Mutating a minibinder against a Tol-pal system-associated acyl-CoA thioesterase

The target was the Tol-pal system-associated acyl-CoA thioesterase from an unclassified Endozoicomonas.

Target sequence: MTDTFSLPVRVYYEDTDAGGIVYHVNYLKFMERARTEYLRTTGYDHQKLLKEKKQLVVVDASVQFKNIAQLDDSLNVTVAVESMGKARMVFLQQCFREGLLICEGRFVVACLNSQSRKPTAITESLRNKLSPDSNSP

Starting binder: SVLERFFELFAGIARRPVEAEDGDARYRVTRRFRDEFGFDYEASAEVEFNAATGTRELTMSLRFLDAAAFDALDQ

In silico complex, binder last:
């Protein structure tokens, strides 16, 4: 049993081409939503970060597509923090349909000062909540 | 967005039927974009056919061109 965060996503018409196949770019949107909801579990969202003059930006991404998904499919989009630096973190994300791997992505996300647009450190509180290490009581 | 249109243009490459004699062919296209925030990216789409396994894989990637500034901060 894993403690990996997962977001359920239903495929709607708007996600698909005329043949009912999910447009590849929309998996990136599903993965972004999943990262946003994962962030929310820590008590943060993008607006709270912005009030702290911080913005999270994807600075590197790679997504591999293994299988297709279709209209009305129910997908599970996972989020795991693979590594954490001072001003950036790496997310590993996978999209599953009932155990079948549909696609896998790695996203390097950096923290910016929203006014200067320069790299800035991830807040200690947020870093502690996003650490890949499981807390041991 | 410009990035979304770029990736959709290359998604069609991945949907093409596998042709005989593709071998270990690799098809890659790269383009630079500037997003609405003024950041410069390099976006790539790559399709690889592996004749030994009979599989075709699409990889889409995105690279922020000033990423070295963030690496320096992490040092």
């Amino acid at each position: 049993m894993t403690d990996t965060f997962s977001l359920p996503v239903r495929v709607y018409y708007e996600d698909t081409d005329a043949g009912g196949i999910v447009y590849h770019v929309n998996y990136l949107k599903f993965m972004e939503r999943a990262r946003t909801e994962y962030l929310r579990t820590t008590g943060y969202d993008h607006q709270k970060l912005l009030k702290e003059k911080k913005q999270l930006v994807v600075v590197d991404a790679s997504v591999q597509f293994k299988n297709i998904a279709q209209l009305d499919d129910s997908l599970n989009v996972t989020v795991a923090v693979e590594s954490m630096g001072k001003a950036r973190m790496v997310f590993l994300q996978q999209c599953f349909r009932e155990g079948l791997l549909i696609c896998e992505g790695r996203f390097v996300v950096a923290c910016l000062n929203s006014q200067s647009r320069k790299p800035t450190a991830i807040t200690e509180s947020l870093r502690n909540k996003l650490s890949p290490d499981s807390n041991s009581p | 967005s410009v990035l979304e249109r770029f990736f959709e243009l290359f998604a069609g490459i991945a949907r093409r039927p596998v042709e005989a004699e593709d071998g270990d062919a690799r098809y890659r296209v790269t383009r630079r974009f500037r997003d609405e925030f003024g950041f410069d990216y390099e976006a790539s789409a790559e399709v690889e056919f592996n004749a030994a396994t009979g599989t075709r894989e699409l990889t889409m990637s995105l690279r922020f061109l000033d990423a070295a500034a963030f690496d320096a901060l992490d040092q």

All structures and binding changes described here were predicted by computer, and none was measured in the lab.

Trial 1 made L62M in the binder's third strand, where L62 formed a backbone hydrogen bond with target A61. The mutant ranked about level with its parent, the best design so far, and was not kept. M62 retained the bond and packed against target V58 and A61, but binder D74 lost its hydrogen bonds to target K86 and A87. Strand pairing uses main-chain atoms, which may explain why either side chain served.

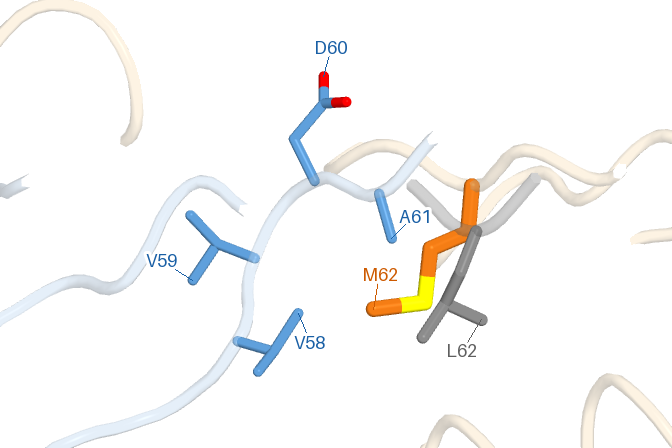
L62M near target V58, V59, D60 and A61, with the old side chain in gray, the new one in orange and target residues in blue. These views use one predicted model apiece and draw its polar contacts as dashes; the description keeps to bonds found in a majority of the models.

Trial 2 made E4L in the first helix. E4 lay against target V25 and K29 and formed a salt bridge with the lysine. The ranking barely moved, and the parent stayed. L4 found no lasting contact, so that salt bridge appeared dispensable.

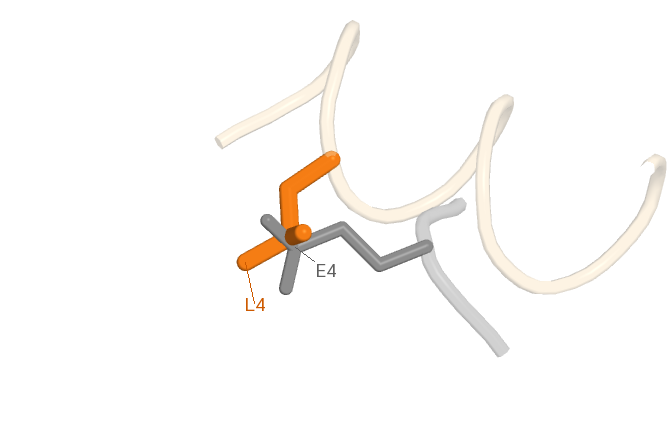
E4L, with the old binder laid onto the new pose and no target residue near enough to draw.

Trial 3 combined T59V/F64Y/D74N. In the third strand, T59 touched target Q64, and F64 both packed and paired backbones with target V59. D74, in the second helix, lay against target G85 and R88, hydrogen-bonded to the backbone of K86 and A87, and formed a salt bridge with R88. The calculation disfavored the set, and it was dropped. No reliable pose emerged, so there were no new contacts to read. Removing the charge opposite target R88 was one possible cause.

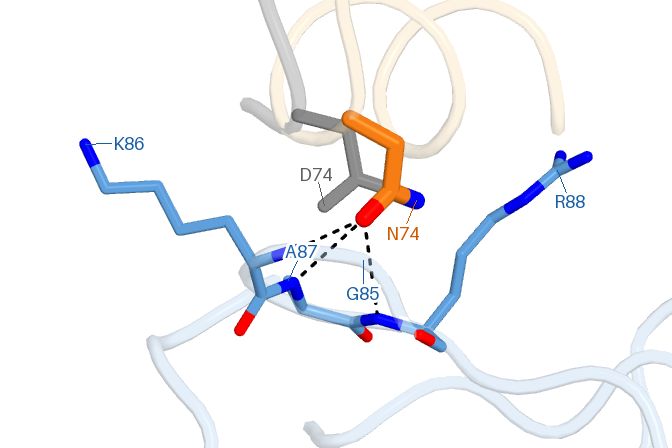
D74N with target G85, K86, A87 and R88.

Trial 4 tested I13V/F39R/L73A. Loop residue I13 had no regular contact, F39 in the second strand rested on target L112 and R117, and L73 in the second helix lay against target K86, A87, P119 and T120. The result was a near tie with the parent, which stayed. V13 remained out of contact, R39 sat near the like charge of target R117, and A73 touched only target P119. New contacts from binder R63 to target D60 and binder Q75 to target K86 may have offset the losses.

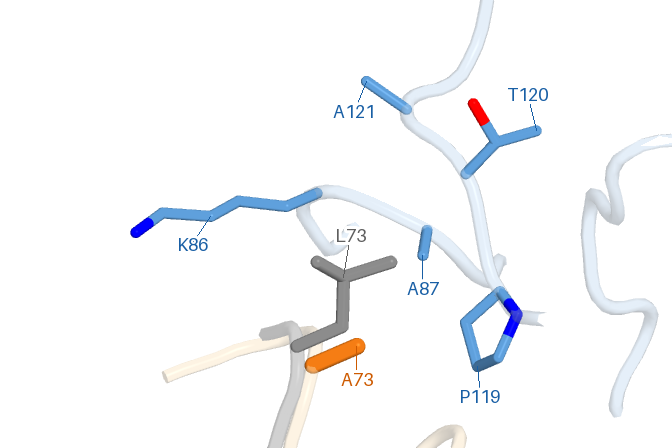
L73A beside target K86, A87, P119, T120 and A121.

Trial 5 made E57W, replacing a third-strand glutamate that formed a salt bridge with target K66. The calculation showed no real preference, and the mutation was set aside. W57 packed against the same lysine, while binder A14 and R15 reached target H24 and Y23. A ring along the lysine's hydrocarbon stem seemed about as useful as an opposite charge.

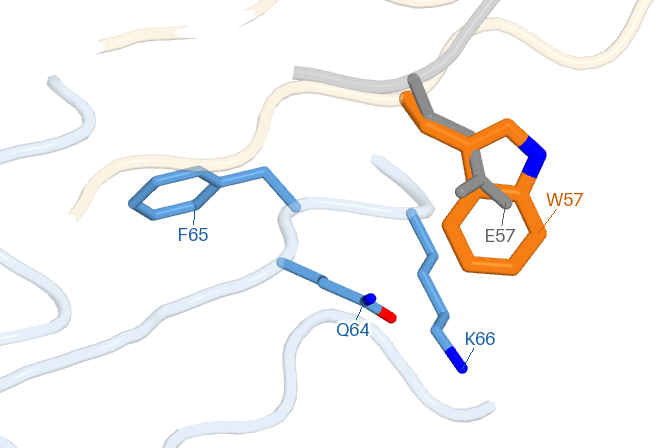
E57W next to target Q64, F65 and K66.

Trial 6 combined F7R/M60F/F64L. F7, in the first helix, touched target V25. M60, in the third strand, paired backbones with target V63 and packed against F65, while binder F64 paired with and rested on target V59. This design ranked better and became the parent. F60 kept the pairing and spread over target H24, V25, L28 and F65. R7 lay along target V25, L28 and K29, despite sharing the lysine's charge, and L64 did what F64 had done. Binder L3 also reached target V58 and F107. A broad ring covering a largely nonpolar patch was a plausible source of the gain, though F60 was not tested alone.

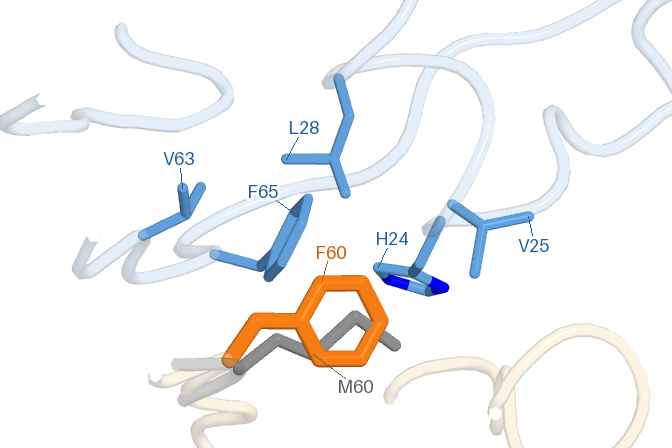
M60F among target H24, V25, L28, V63 and F65.

Trial 7 tested R7Y/T59M/L73H. R7 lay along target V25, L28 and K29, T59 only grazed target S62, V63 and Q64, and L73 rested on target A87, P119 and T120. The mutant ranked worse and was discarded. Y7 shifted to target Y23, H24 and V25, M59 touched target Q64, and H73 made no stable contact. Binder L3, E36 and F37 also lost their contacts with target V58, R117 and L112, respectively. The loosening was too widespread to assign to one mutation.

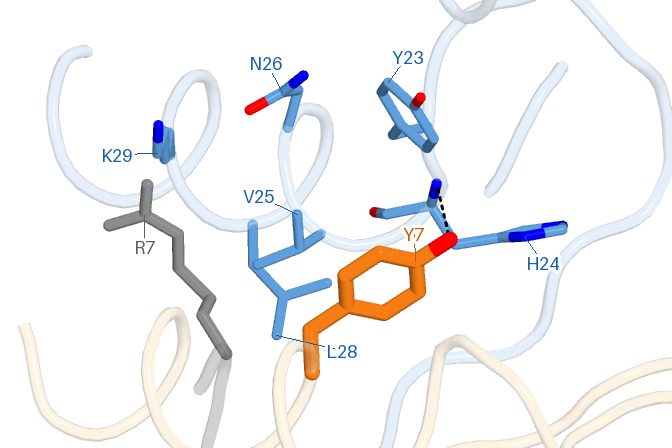
R7Y by target Y23, H24, V25, L28 and K29.

Trial 8 made A67H/F70H/D74N in and just before the second helix. A67 brushed target R88, F70 nestled among target V59, R88, A110, L112 and P119, and D74 bonded to target K86, A87 and R88. The calculation favored the parent, which was retained. None of the new residues held a consistent contact. A smaller, more polar ring probably suited the hydrophobic site poorly, and asparagine lacked the charge to pair with target R88, although these effects could not be separated.

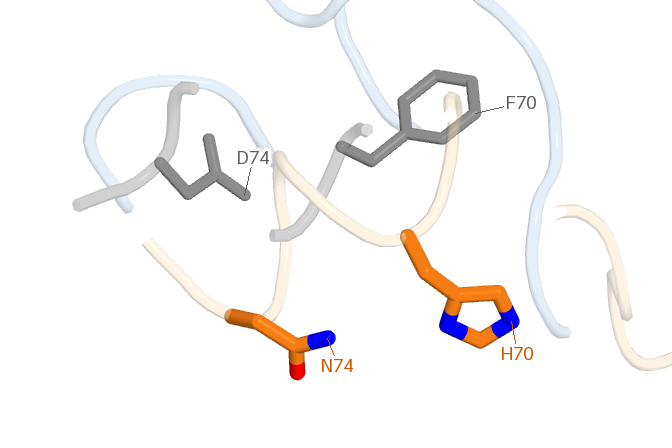
F70H/D74N, with the old binder laid onto the new pose and no target residue within drawing range.

Trial 9 made R15V in the loop after the first helix, where R15 had no persistent contact with the target. The mutation was favored by the calculation and carried forward. The backbones of V15 and binder I13 now hydrogen-bonded to target H24, and binder A14 packed against target I21. As a lone mutation, R15V could take the credit. Valine restricts backbone motion more than arginine does, and it may have helped the loop settle against the target.

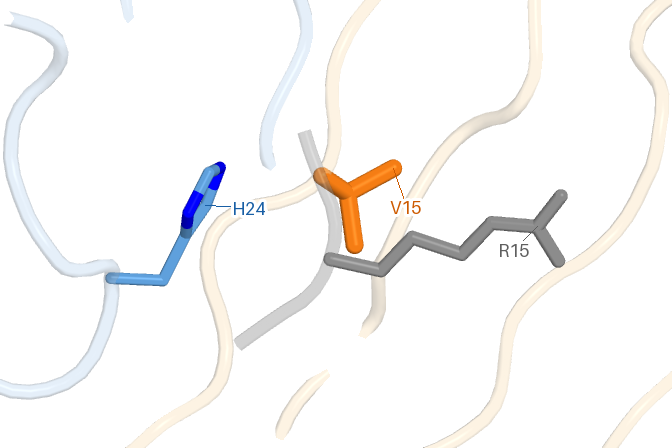
R15V beside target H24.

Trial 10 combined L3M/F39Y/A69E. L3, in the first helix, touched target V58 and F107. F39 rested on target L112, and A69, in the second helix, on target P119. The combination ranked above the parent and replaced it. M3 packed against target L28 and V58, and Y39 hydrogen-bonded to the backbone of target R117. E69 kept the contact with target P119 and added packing and a salt bridge with K118. A hydroxyl and a carboxylate looked well suited to this basic target loop, but each mutation's share was unknown.

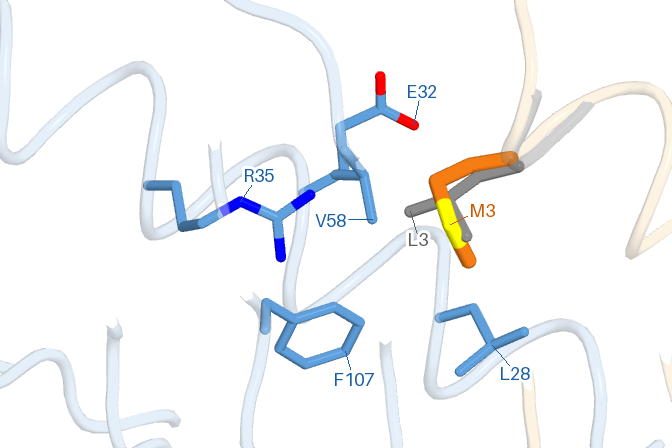
L3M among target L28, E32, R35, V58 and F107.

Trial 11 tested E36S/F60I/D74S. Loop residue E36 bonded through its backbone to target R117, F60 covered target H24, V25, L28 and F65, and D74 engaged the target loop from G85 to A87 along with R88. The design ranked far worse and was abandoned. S36 kept the backbone bond. I60 still paired with target V63 and touched L28 and F65, but no longer reached H24 or V25. S74 merely lay against target R88, without the hydrogen bonds or salt bridge. Shrinking the side chains at 60 and 74 together likely explained the fall.

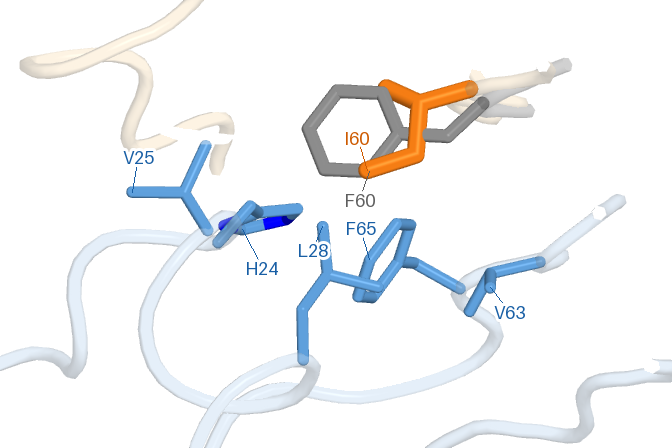
F60I with target H24, V25, L28, V63 and F65.

Trial 12 made S61E in the third strand, where S61 skimmed target A61. The ranking was essentially unchanged, so the parent stayed. E61 made only glancing contact with target A61 and S62. Neighboring side chains on a strand point opposite ways, so this one probably faced away from the patch covered by binder F60.

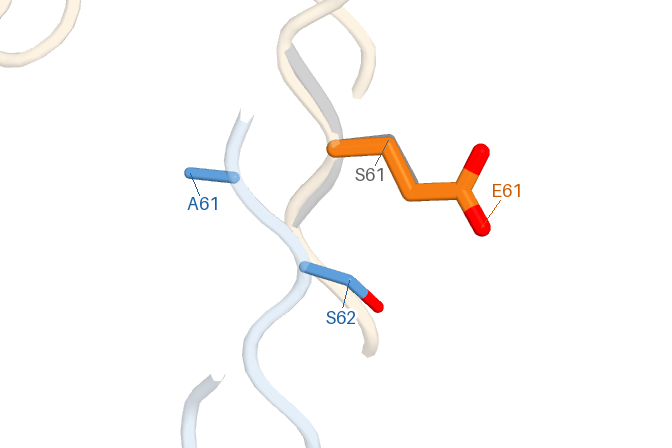
S61E opposite target A61 and S62.

Trial 13 combined F10M/E57Q/L64Y. F10, in the first helix, grazed target V25, E57 formed its salt bridge with target K66, and L64 paired with and packed against target V59. The calculation strongly disfavored the set, and it was not kept. M10 and Y64 made the same contacts as their predecessors, and Q57 traded the salt bridge for a hydrogen bond to the backbone of target F65. Binder I13 lost its bond to target H24, and binder A14 left target D17 and I21. That loosened loop may have contributed, but the contacts did not fully explain so large a drop, especially as the salt bridge had been expendable in trial 5.

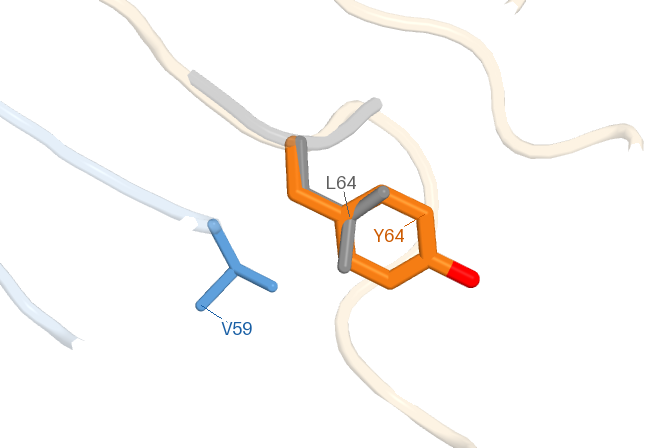
L64Y against target V59.

Trial 14 tested A14M/R63K/D74L. Loop residue A14 sat against target D17, I21 and Y23, R63 in the third strand brushed target V59 and D60, and D74 bonded to target K86, A87 and R88. The mutant ranked below the parent and was dropped. M14 lay on target I21, V22 and Y23, and binder I13 lost its bond to target H24. K63 changed little. L74 packed against target A87 and R88 but could offer neither charge nor side-chain hydrogen bonds. That loss, a loop displaced by methionine, or both could account for the result.

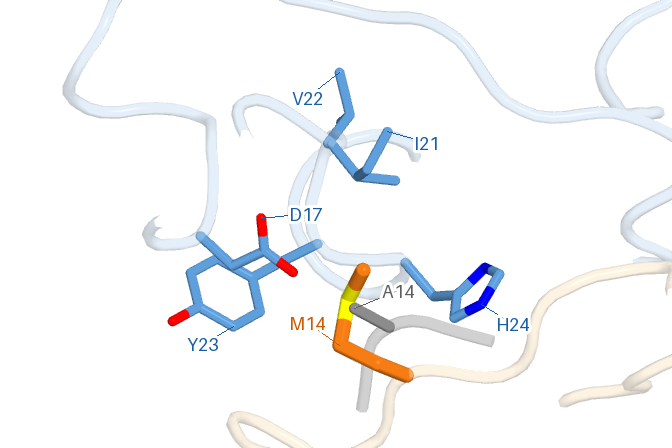
A14M near target D17, I21, V22, Y23 and H24.

Trial 15 combined R56F/S61E/L73A. R56, in the third strand, had no steady partner, S61 skimmed target A61, and L73 lay against target K86, A87, P119 and T120. The calculation favored this design, making it the new parent. F56 packed against target H24, F65, K66, N67 and I68, while E61 hardly touched the target and A73 kept only target P119. Binder V15 gained packing on target H24, and binder E57 exchanged its salt bridge with target K66 for packing. S61E had been neutral alone and L73A had appeared in a neutral set, so the new aromatic contact was the likeliest cause, though it was not isolated.

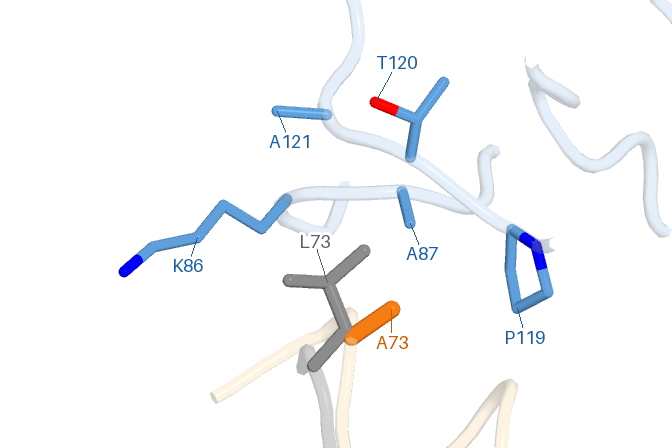
L73A with target K86, A87, P119, T120 and A121.

Trial 16 made R34K in the first strand, where R34 had no regular contact with the target. The two designs ranked about the same, and the parent was retained. K34 was likewise out of contact, as expected for a conservative swap away from the interface.

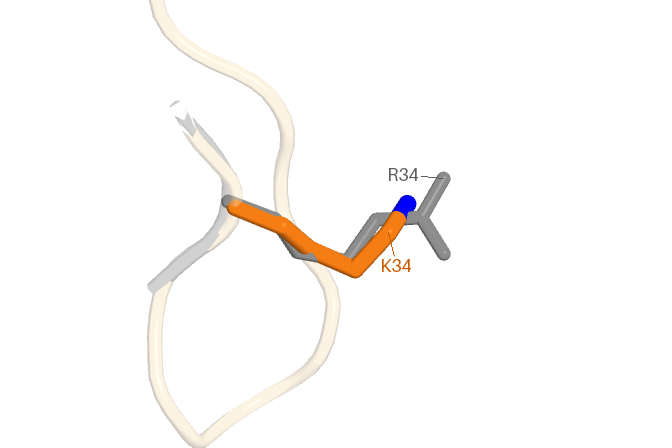
R34K, with no target residue close enough to show.

Trial 17 made I13V, at a loop residue now sharing a backbone hydrogen bond with target H24. The calculation was indifferent, and the mutation was left out. V13 kept the bond and packed against the histidine, while binder A14 regained target I21. Either branched side chain apparently supported this main-chain contact.

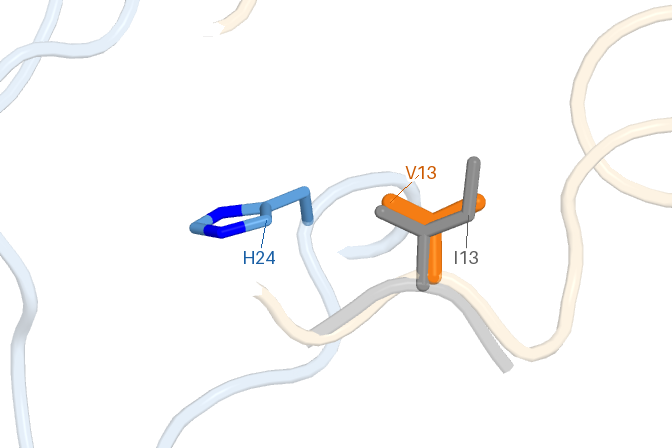
I13V beside target H24.

The best design overall came from trial 15 and carried L3M/F7R/R15V/F39Y/R56F/M60F/S61E/F64L/A69E/L73A. It ranked far better than the start, and its interface was predicted with confidence.

Final binder: SVMERFRELFAGIAVRPVEAEDGDARYRVTRRFRDEFGYDYEASAEVEFNAATGTFELTFELRLLDAAEFDAADQ

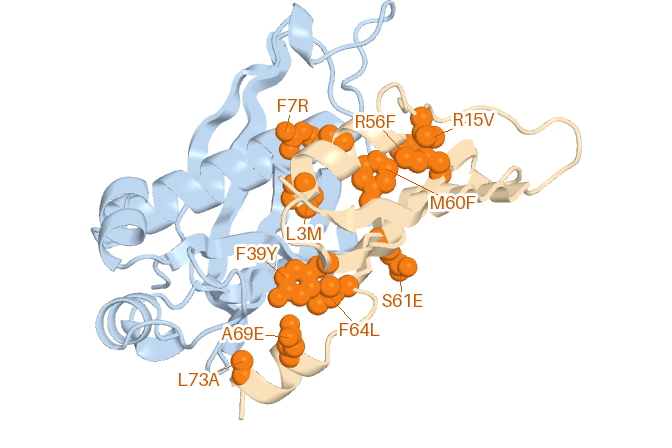
The final complex, with the target in pale blue, the binder in pale orange and side chains that differ from the start as orange spheres.

For this target, the predictions favored a binder strand paired along the target's strand, with binder L58, F60, L62 and L64 bonded to the backbone of target F65, V63, A61 and V59. They favored phenylalanine at binder 56 and 60, over the surface around target H24 and F65, with F60 extending to target V25 and L28. Binder M3 and R7 also covered target L28, and R7 formed a salt bridge with target E32 in the final model. Compact nonpolar residues at binder 13 to 15 suited a loop whose backbone bonded to target H24.

In the second helix, the predictions favored a hydrophobic ring at binder 70 against target V59, A110, L112 and P119. They also favored acids facing the target's basic residues, with binder E69 at target K118 and binder D71 and D74 at target R88, while binder Y39 bonded to the backbone of target R117. Binder positions 4, 34, 57, 61 and 62 tolerated the single changes tried, and alanine sufficed at 73. Every design that replaced D74 ranked worse, as did those with isoleucine at 60, histidine at 70 or tyrosine at 64. The predictions argue for avoiding these changes, though each was seen only alongside other mutations.